The starting design is a 126-residue nanobody that sits with all three CDR loops against the FKBP-type PPIase domain of trigger factor from Rickettsia peacockii.

Target: GDQVTIDAIGYIKEKAFEDGKLNDFKVIIGSNALIPGFEKQLIGSKTGSEVDVNVTFPENYHAKDLAGKDARFVVQIKAVHTAEPT

Starting nanobody: QVQLVESGGGLVQPGGSLRLSCAASGFSLEDVNVAYAGWFRQAPGQGLEAVAAISRSGGRTYYADSVKGRFTISRDNSKNTLYLQMNSLRAEDTAVYYCAALSGLYPDLLLAVLYWGQGTLVTVSS

A model of the two together, with the target as the first chain:
Amino acid sequence: GDQVTIDAIGYIKEKAFEDGKLNDFKVIIGSNALIPGFEKQLIGSKTGSEVDVNVTFPENYHAKDLAGKDARFVVQIKAVHTAEPT
Amino acid sequence: QVQLVESGGGLVQPGGSLRLSCAASGFSLEDVNVAYAGWFRQAPGQGLEAVAAISRSGGRTYYADSVKGRFTISRDNSKNTLYLQMNSLRAEDTAVYYCAALSGLYPDLLLAVLYWGQGTLVTVSS
Repeated sequence: GDQVTIDAIGYIKEKAFEDGKLNDFKVIIGSNALIPGFEKQLIGSKTGSEVDVNVTFPENYHAKDLAGKDARFVVQIKAVHTAEPT
Repeated sequence: QVQLVESGGGLVQPGGSLRLSCAASGFSLEDVNVAYAGWFRQAPGQGLEAVAAISRSGGRTYYADSVKGRFTISRDNSKNTLYLQMNSLRAEDTAVYYCAALSGLYPDLLLAVLYWGQGTLVTVSS
């Protein structure tokens, strides 16, 4: 799938949290490796845009104080690339 | 050049203790994209298991159920080093232990790995 490079800051109840801060983070659309719903909300985004991504951490998430919590990520789209094997 | 180097493995009797160390070089364990640092293990004939992980600040920790109360993960950011204190060791703890730098937002910690160490063997046997 396509690769999107992002910066992001995640918030739970309007408080930024450590695990939610990302810089030049690469997301592979269709990988399904990230928190459910995260990559889907980046589909169709254009370089230079800002996207709000809303997710709920899985109940079995490894960080217990995040498990089950709703989070809002303010995402800056830095680049959009087709990620293909060569 | 990015490198994670484990040390402290060896042979120990059941009930014993070992302390593993992992020195990072070529990158900082405090890098914003390294959300966690952690330990994985692979016993003979088994897949990789996440053992423990600790966040950049040290404020969040994860332990596998099989090691809770016996293992303690810690980090020294000034030395760019990760530790695993293993107490009350059992034969089933025998494995190659790998240090890893981990990204955020992955529910499956194995998929979060950015960099792997080379591994250090821990053998728990009479």

All structures and outcomes here are predictions, with no experimental measurements behind them. Numbering runs sequentially along each chain and follows no antibody scheme.

In CDR3, Leu105 nestles among target Leu22, Ile35, Phe38, Phe57 and Phe73, with Tyr106 and Pro107 covering adjacent hydrophobic surface. CDR2 faces the target's acidic Glu18, Asp19 and Asp65, while CDR1 lies along target Lys21 and Asn23. Every replacement is made in the nanobody, starting from the baseline, the best design so far.

What does Leu102→Ile do at a CDR3 position with no steady target contact?

Result: The mutant ranks lower than the starting design and is dropped. Ile102 makes no steady contact either, but binder Leu105, Pro107 and Leu111 lose their packing against target Ile35, Pro58 and Ala33, respectively. Branching near the backbone may shift the loop.

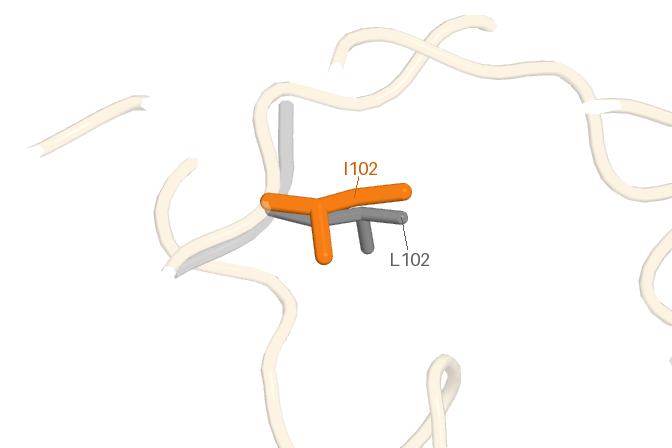
Leu102→Ile, with the old side chain gray and the new one orange; target residues, blue in other close-ups, are too distant to draw. Throughout, dashed lines are the polar contacts of just the one model drawn; only those that persist from model to model count as bonds in the text.

How does Arg56→His + Gly59→Ser + Ser103→Val fare? Arg56 hydrogen-bonds to the backbone of target Glu18, Gly59 has no lasting contact, and Ser103 grazes target Phe25.

Result: It outperforms the starting design in silico and becomes the baseline. His56 hydrogen-bonds to target Asp19 and, through its backbone, to Glu18. Ser59 also bonds to Glu18, and Val103 rests against target Phe25. Donors suit carboxylates and valine suits an aromatic ring, though the credit cannot be divided.

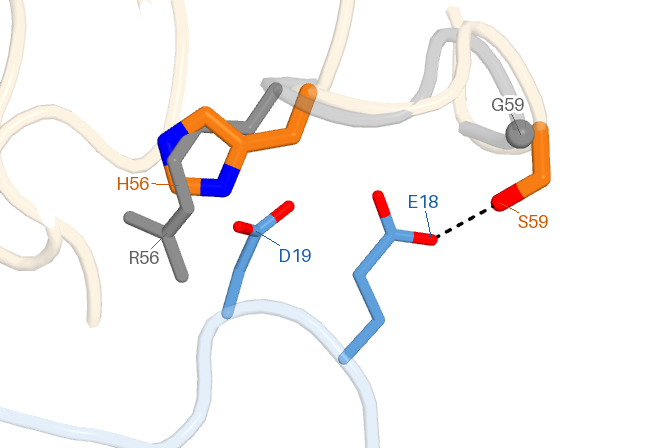
Arg56→His and Gly59→Ser beside target Glu18 and Asp19.

Binder Ser57 hydrogen-bonds to target Glu18 through both backbone and side chain. What follows from Ser57→His?

Result: This mutant scores below the baseline, so serine stays. His57 lies against Glu18 and bonds to it, but the backbone bond is gone. The ring probably prevents the close approach that serine allows.

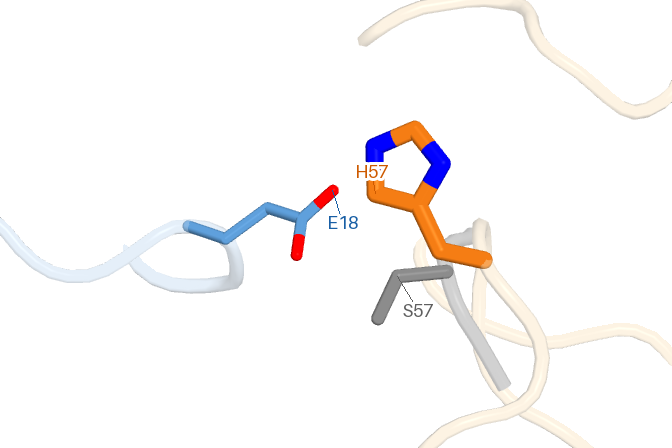
Ser57→His next to target Glu18.

What happens with Gly104→Lys, where the CDR3 glycine only brushes target Tyr61?

Result: The mutant ranks far lower and is discarded. It has no reliable modelled pose, so new contacts cannot be read. A long, charged side chain may not fit so near Leu105.

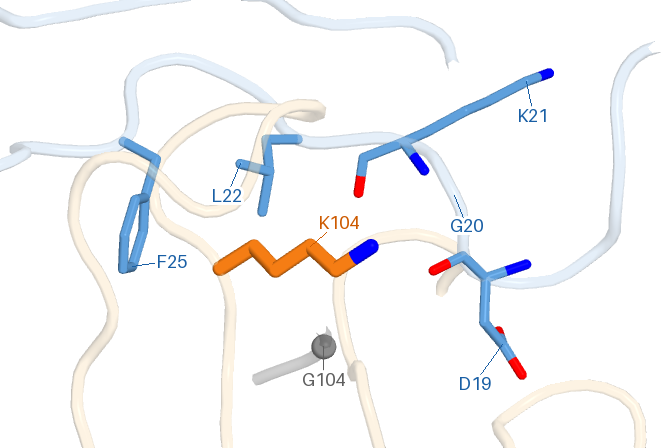
Gly104→Lys laid onto the baseline pose, with target Asp19, Gly20, Lys21, Leu22 and Phe25.

Binder Leu114 lightly touches target Phe25. How does Leu114→Lys compare?

Result: It is expected to be a much weaker binder, and leucine is kept. Lys114 finds no steady partner. In CDR2, Ser55 and Ser57 gain bonds to target Asp19, Ser59 and the Ser57 backbone lose theirs to Glu18, and Tyr62 leaves target His62. Such distant changes suggest that Leu114 helps set how the nanobody sits.

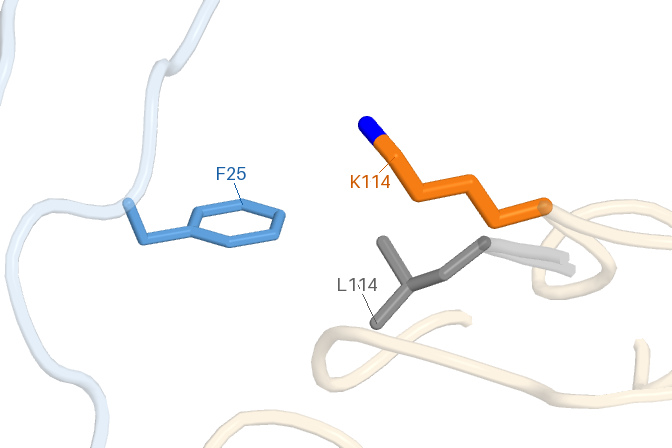
Leu114→Lys near target Phe25.

What comes of Pro107→Ile, given that the proline lies against target Leu34, Ile35, Pro58 and Tyr61?

Result: The mutant ranks higher and is carried forward. The proline's packing gives way to a backbone-to-backbone hydrogen bond with target Ala33. Unlike proline, isoleucine has an amide hydrogen to donate, which plausibly permits this pairing.

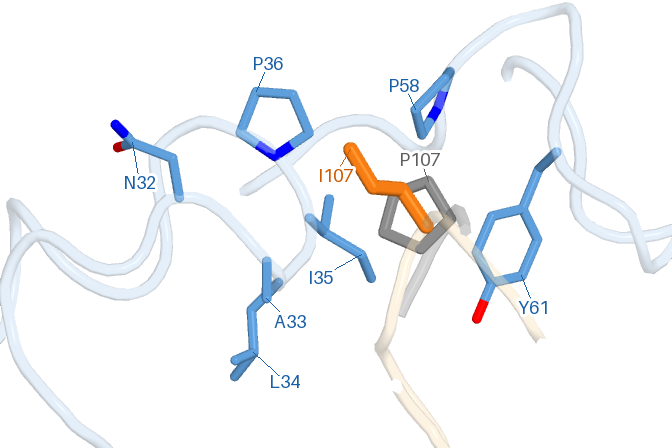
Pro107→Ile with target Ala33, Leu34, Ile35, Pro58 and Tyr61.

How does Val32→Asp + Ser57→Arg + Leu114→Tyr rank? Val32 contacts target Lys21 and Asn23, Ser57 bonds to target Glu18, and Leu114 skims target Phe25.

Result: It scores far below the baseline and is set aside. Asp32 forms a salt bridge with Lys21 but leaves Asn23. Arg57 keeps the backbone bond to Glu18 without the side-chain bond, Tyr114 has no steady contact, and binder Tyr36 loses its bond to target Asp19. The new charge pair apparently cannot offset these losses.

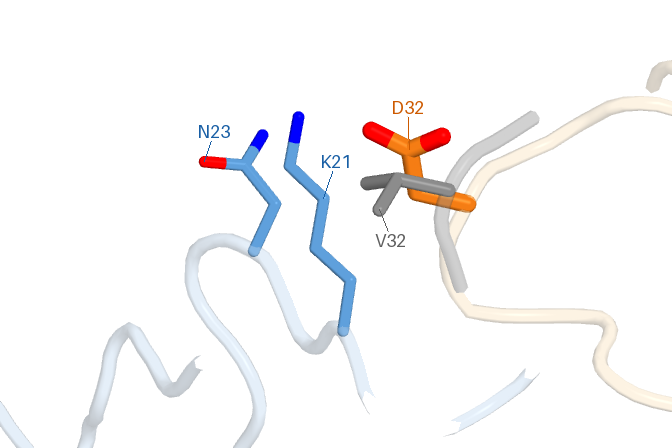
Val32→Asp beside target Lys21 and Asn23.

What is the effect of Tyr106→Phe + Ile107→Leu + Asp108→Pro? Tyr106 covers target Phe25, Ala33 and Leu34, and its backbone bonds to target His62. Ile107 pairs with Ala33, while Asp108 has no regular partner.

Result: The combination is predicted to destabilize the complex greatly and is not kept. No dependable pose emerges. Proline may distort the loop, but any of the replacements could contribute.

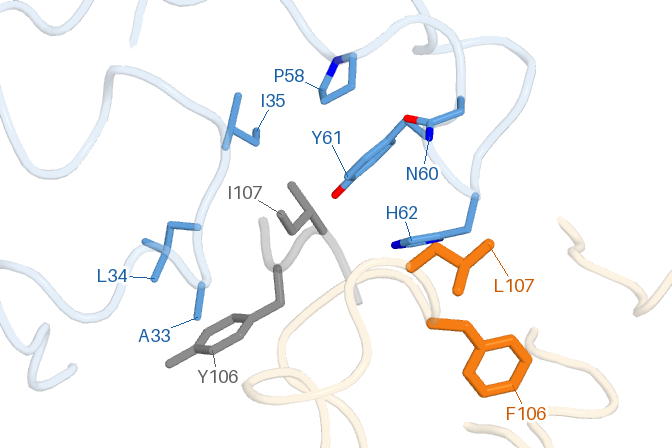
Tyr106→Phe and Ile107→Leu laid onto the baseline pose, near target Ala33, Leu34, Ile35, Tyr61 and His62.

Binder Leu105 occupies the hydrophobic patch around target Phe38, Phe57 and Phe73, with backbone bonds to target Ile35 and Tyr61. What does Leu105→Gln do?

Result: The mutant underperforms badly in silico, and leucine remains. The nanobody can no longer be placed with confidence. Burying a polar amide among these nonpolar side chains probably costs hydration with little in return.

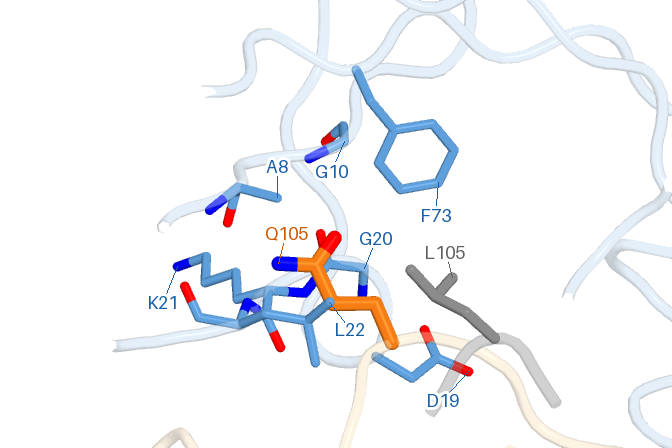
Leu105→Gln laid onto the baseline pose, with target residues including Asp19, Leu22 and Phe73.

What about Arg60→Tyr, where the arginine forms salt bridges with target Asp19 and Asp65 and touches Leu66?

Result: It ranks lower, leaving the baseline unchanged. Tyr60 lies along target His62, Ala63 and Lys64, bonding to the backbone of the first two, while binder Ser59 loses its bond to target Glu18. Neutral contacts seem a poor exchange for charge pairing on this acidic surface.

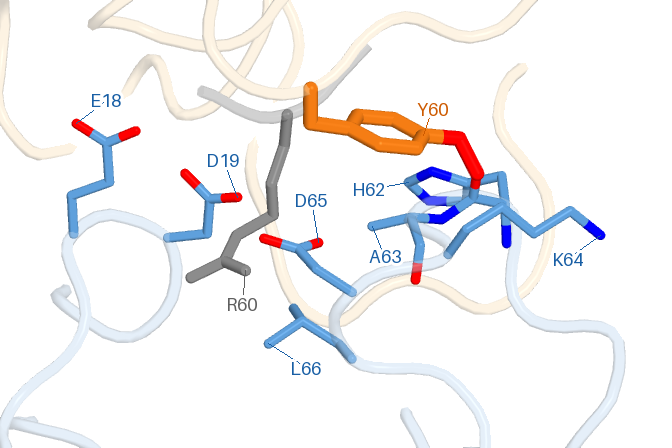
Arg60→Tyr among target Asp19, His62, Ala63, Lys64, Asp65 and Leu66.

Where does Val32→Phe + Asn33→Tyr + Tyr62→Phe land? Val32 meets target Lys21 and Asn23, Asn33 bonds to the Asn23 backbone, and Tyr62 leans on target His62.

Result: Scoring far below the baseline, it is dropped. Its pose is uncertain. Two new aromatic rings may crowd CDR1 against the target strand, although the loss of the Tyr62 hydroxyl could also matter.

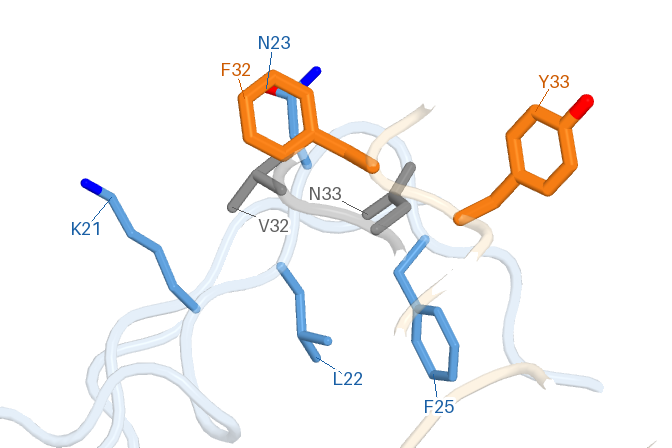
Val32→Phe and Asn33→Tyr with target Lys21, Leu22, Asn23 and Phe25.

How does CDR1 respond to Leu29→Phe + Val32→Thr + Ala35→Asn? Leu29 has no steady target contact, Val32 rests on target Lys21 and Asn23, and Ala35 touches target Asp19.

Result: Much weaker binding is expected, so the baseline stands. Phe29 gains no contact, Thr32 only grazes Asn23, and Asn35 bonds to the Lys21 backbone. Binder Asn33 and Arg60 lose packing against Asn23 and Asp19, respectively, and Ser55 loses a bond to target Glu18. The altered loop may unsettle its neighbours.

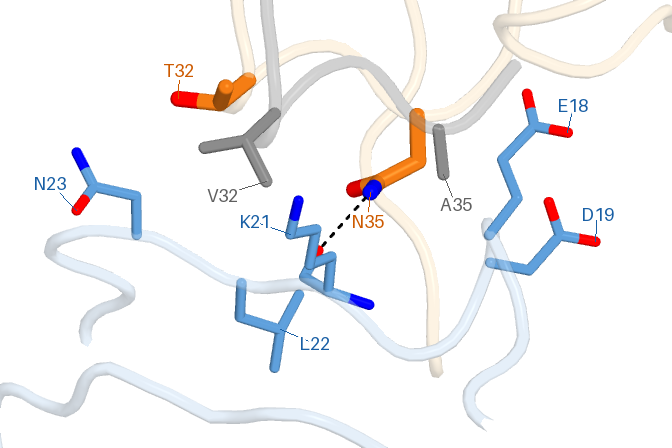
Val32→Thr and Ala35→Asn near target Glu18, Asp19, Lys21 and Asn23.

What does His56→Lys + Leu102→Ile + Tyr106→Phe bring? His56 now only brushes target Glu18, Leu102 lacks a steady contact, and Tyr106 engages target Phe25, Ala33, Leu34 and His62.

Result: The mutant ranks far lower and is rejected. Contacts at all three positions are unchanged and do not explain the fall. Leu102→Ile also ranks lower alone, so it may bear part of the cost.

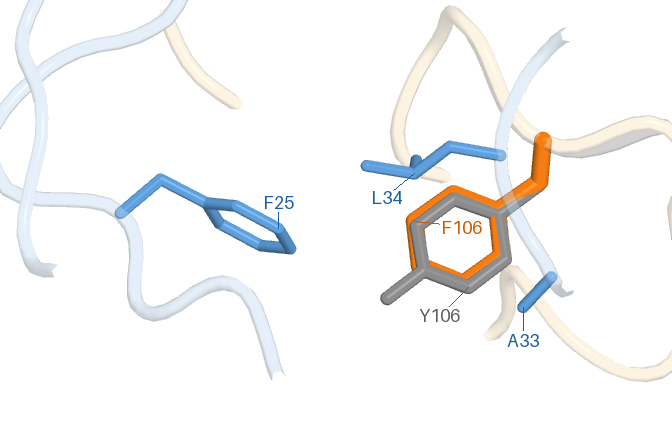
Tyr106→Phe against target Phe25, Ala33 and Leu34.

Glu30 in CDR1 has no lasting contact with the target. How does Glu30→Leu fare?

Result: It scores above the baseline and takes its place. Leu30 has no lasting contact either, so the interface offers no direct explanation. An effect on loop shape, or less negative charge near an acidic target surface, is possible.

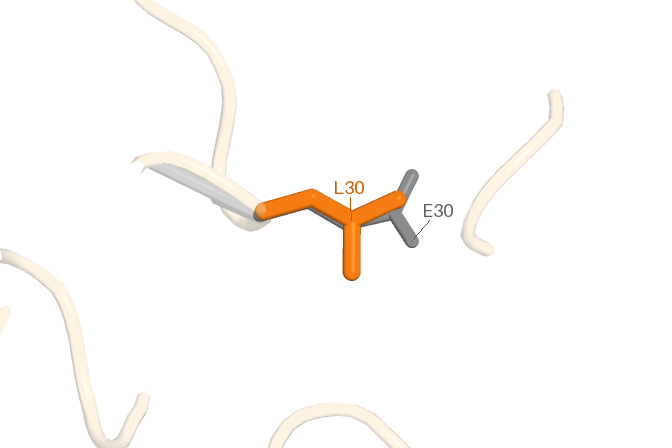
Glu30→Leu, with no target residue close enough to draw.

What follows from Gly104→Ser, with the glycine now just touching target Asp19?

Result: The replacement is predicted to destabilize the complex substantially, and glycine stays. Ser104 bonds to the Asp19 backbone, while binder Val32 loses contact with target Leu22. Since small serine and long lysine both fare poorly, this position probably needs glycine's size or backbone freedom.

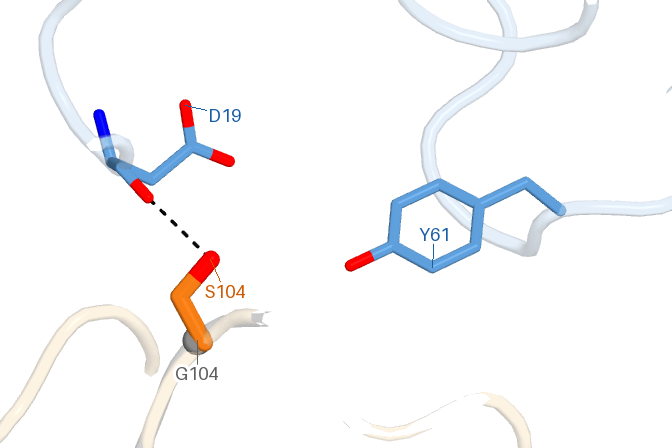
Gly104→Ser with target Asp19 and Tyr61.

How does Ser59→Gly + Ile107→Pro + Leu111→Asp compare? Ser59 bonds to target Glu18, Ile107 pairs with the backbone of target Ala33, and Leu111 skims that alanine.

Result: It underperforms the baseline in silico and is not adopted. Both hydrogen bonds disappear, although Pro107 regains its original packing and Asp111 settles against Ala33. This fits the earlier preference for isoleucine over proline, without isolating any replacement.

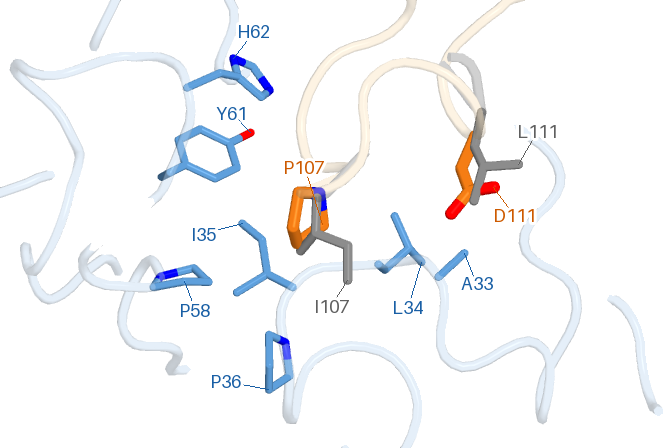
Ile107→Pro and Leu111→Asp near target Ala33, Leu34, Ile35, Pro58 and Tyr61.

What does Ile107→Ser do, when the isoleucine's steady contact is its backbone bond to target Ala33?

Result: The mutant ranks lower, so isoleucine is retained. Ser107 keeps that bond and adds one to the backbone of target Leu34, but binder Leu105 loses packing against target Ile35, and Tyr106 loses its bond to target His62. Isoleucine's bulk may help hold these neighbours in place.

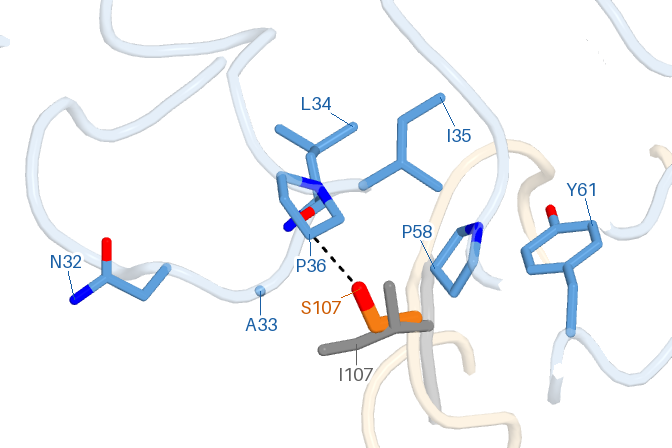
Ile107→Ser with target Asn32, Ala33, Leu34 and Ile35.

The best design overall carries Glu30→Leu + Arg56→His + Gly59→Ser + Ser103→Val + Pro107→Ile. It ranks far higher than the start, and its interface is predicted with confidence.

Final nanobody: QVQLVESGGGLVQPGGSLRLSCAASGFSLLDVNVAYAGWFRQAPGQGLEAVAAISHSGSRTYYADSVKGRFTISRDNSKNTLYLQMNSLRAEDTAVYYCAALVGLYIDLLLAVLYWGQGTLVTVSS

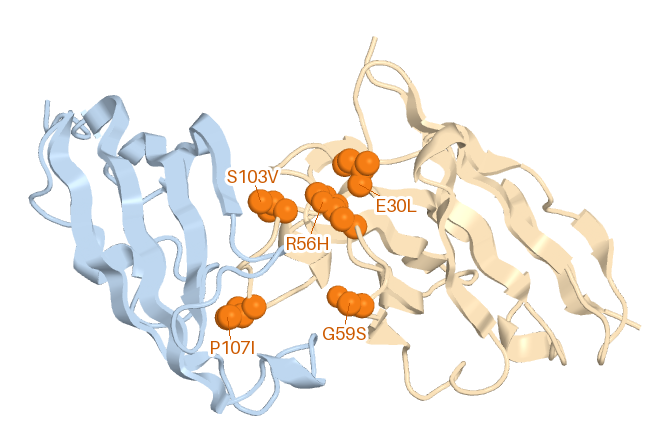
The final complex, with the target pale blue, the nanobody pale orange and side chains that differ from the start as orange spheres.

Against this target, the predictions favor a hydrophobic CDR3 that also makes backbone hydrogen bonds. Leu105 fills the nonpolar patch, Val103 and Tyr106 cover target Phe25, and Gly104 stays free of a side chain. Of the residues tried at 107, isoleucine does best, probably by combining bulk with a backbone able to pair with target Ala33.

At the target's acidic Glu18, Asp19 and Asp65, they favor hydrogen-bond donors and a positive charge: binder Ser55, Ser57 and Ser59 around Glu18, Tyr36 at Asp19, and Arg60 bridging both aspartates. Compact Val32 and Asn33 fit along the target strand, though the evidence for them comes only from combined replacements.

The predictions disfavor a polar amide at binder position 105, larger residues at 57 or 104, an aromatic in place of Arg60, and the replacements tried at Leu102 and Leu114, even though these leucines hardly meet the target. An added hydrogen bond or salt bridge is not enough by itself, since several mutants gain one, lose contacts elsewhere and rank lower.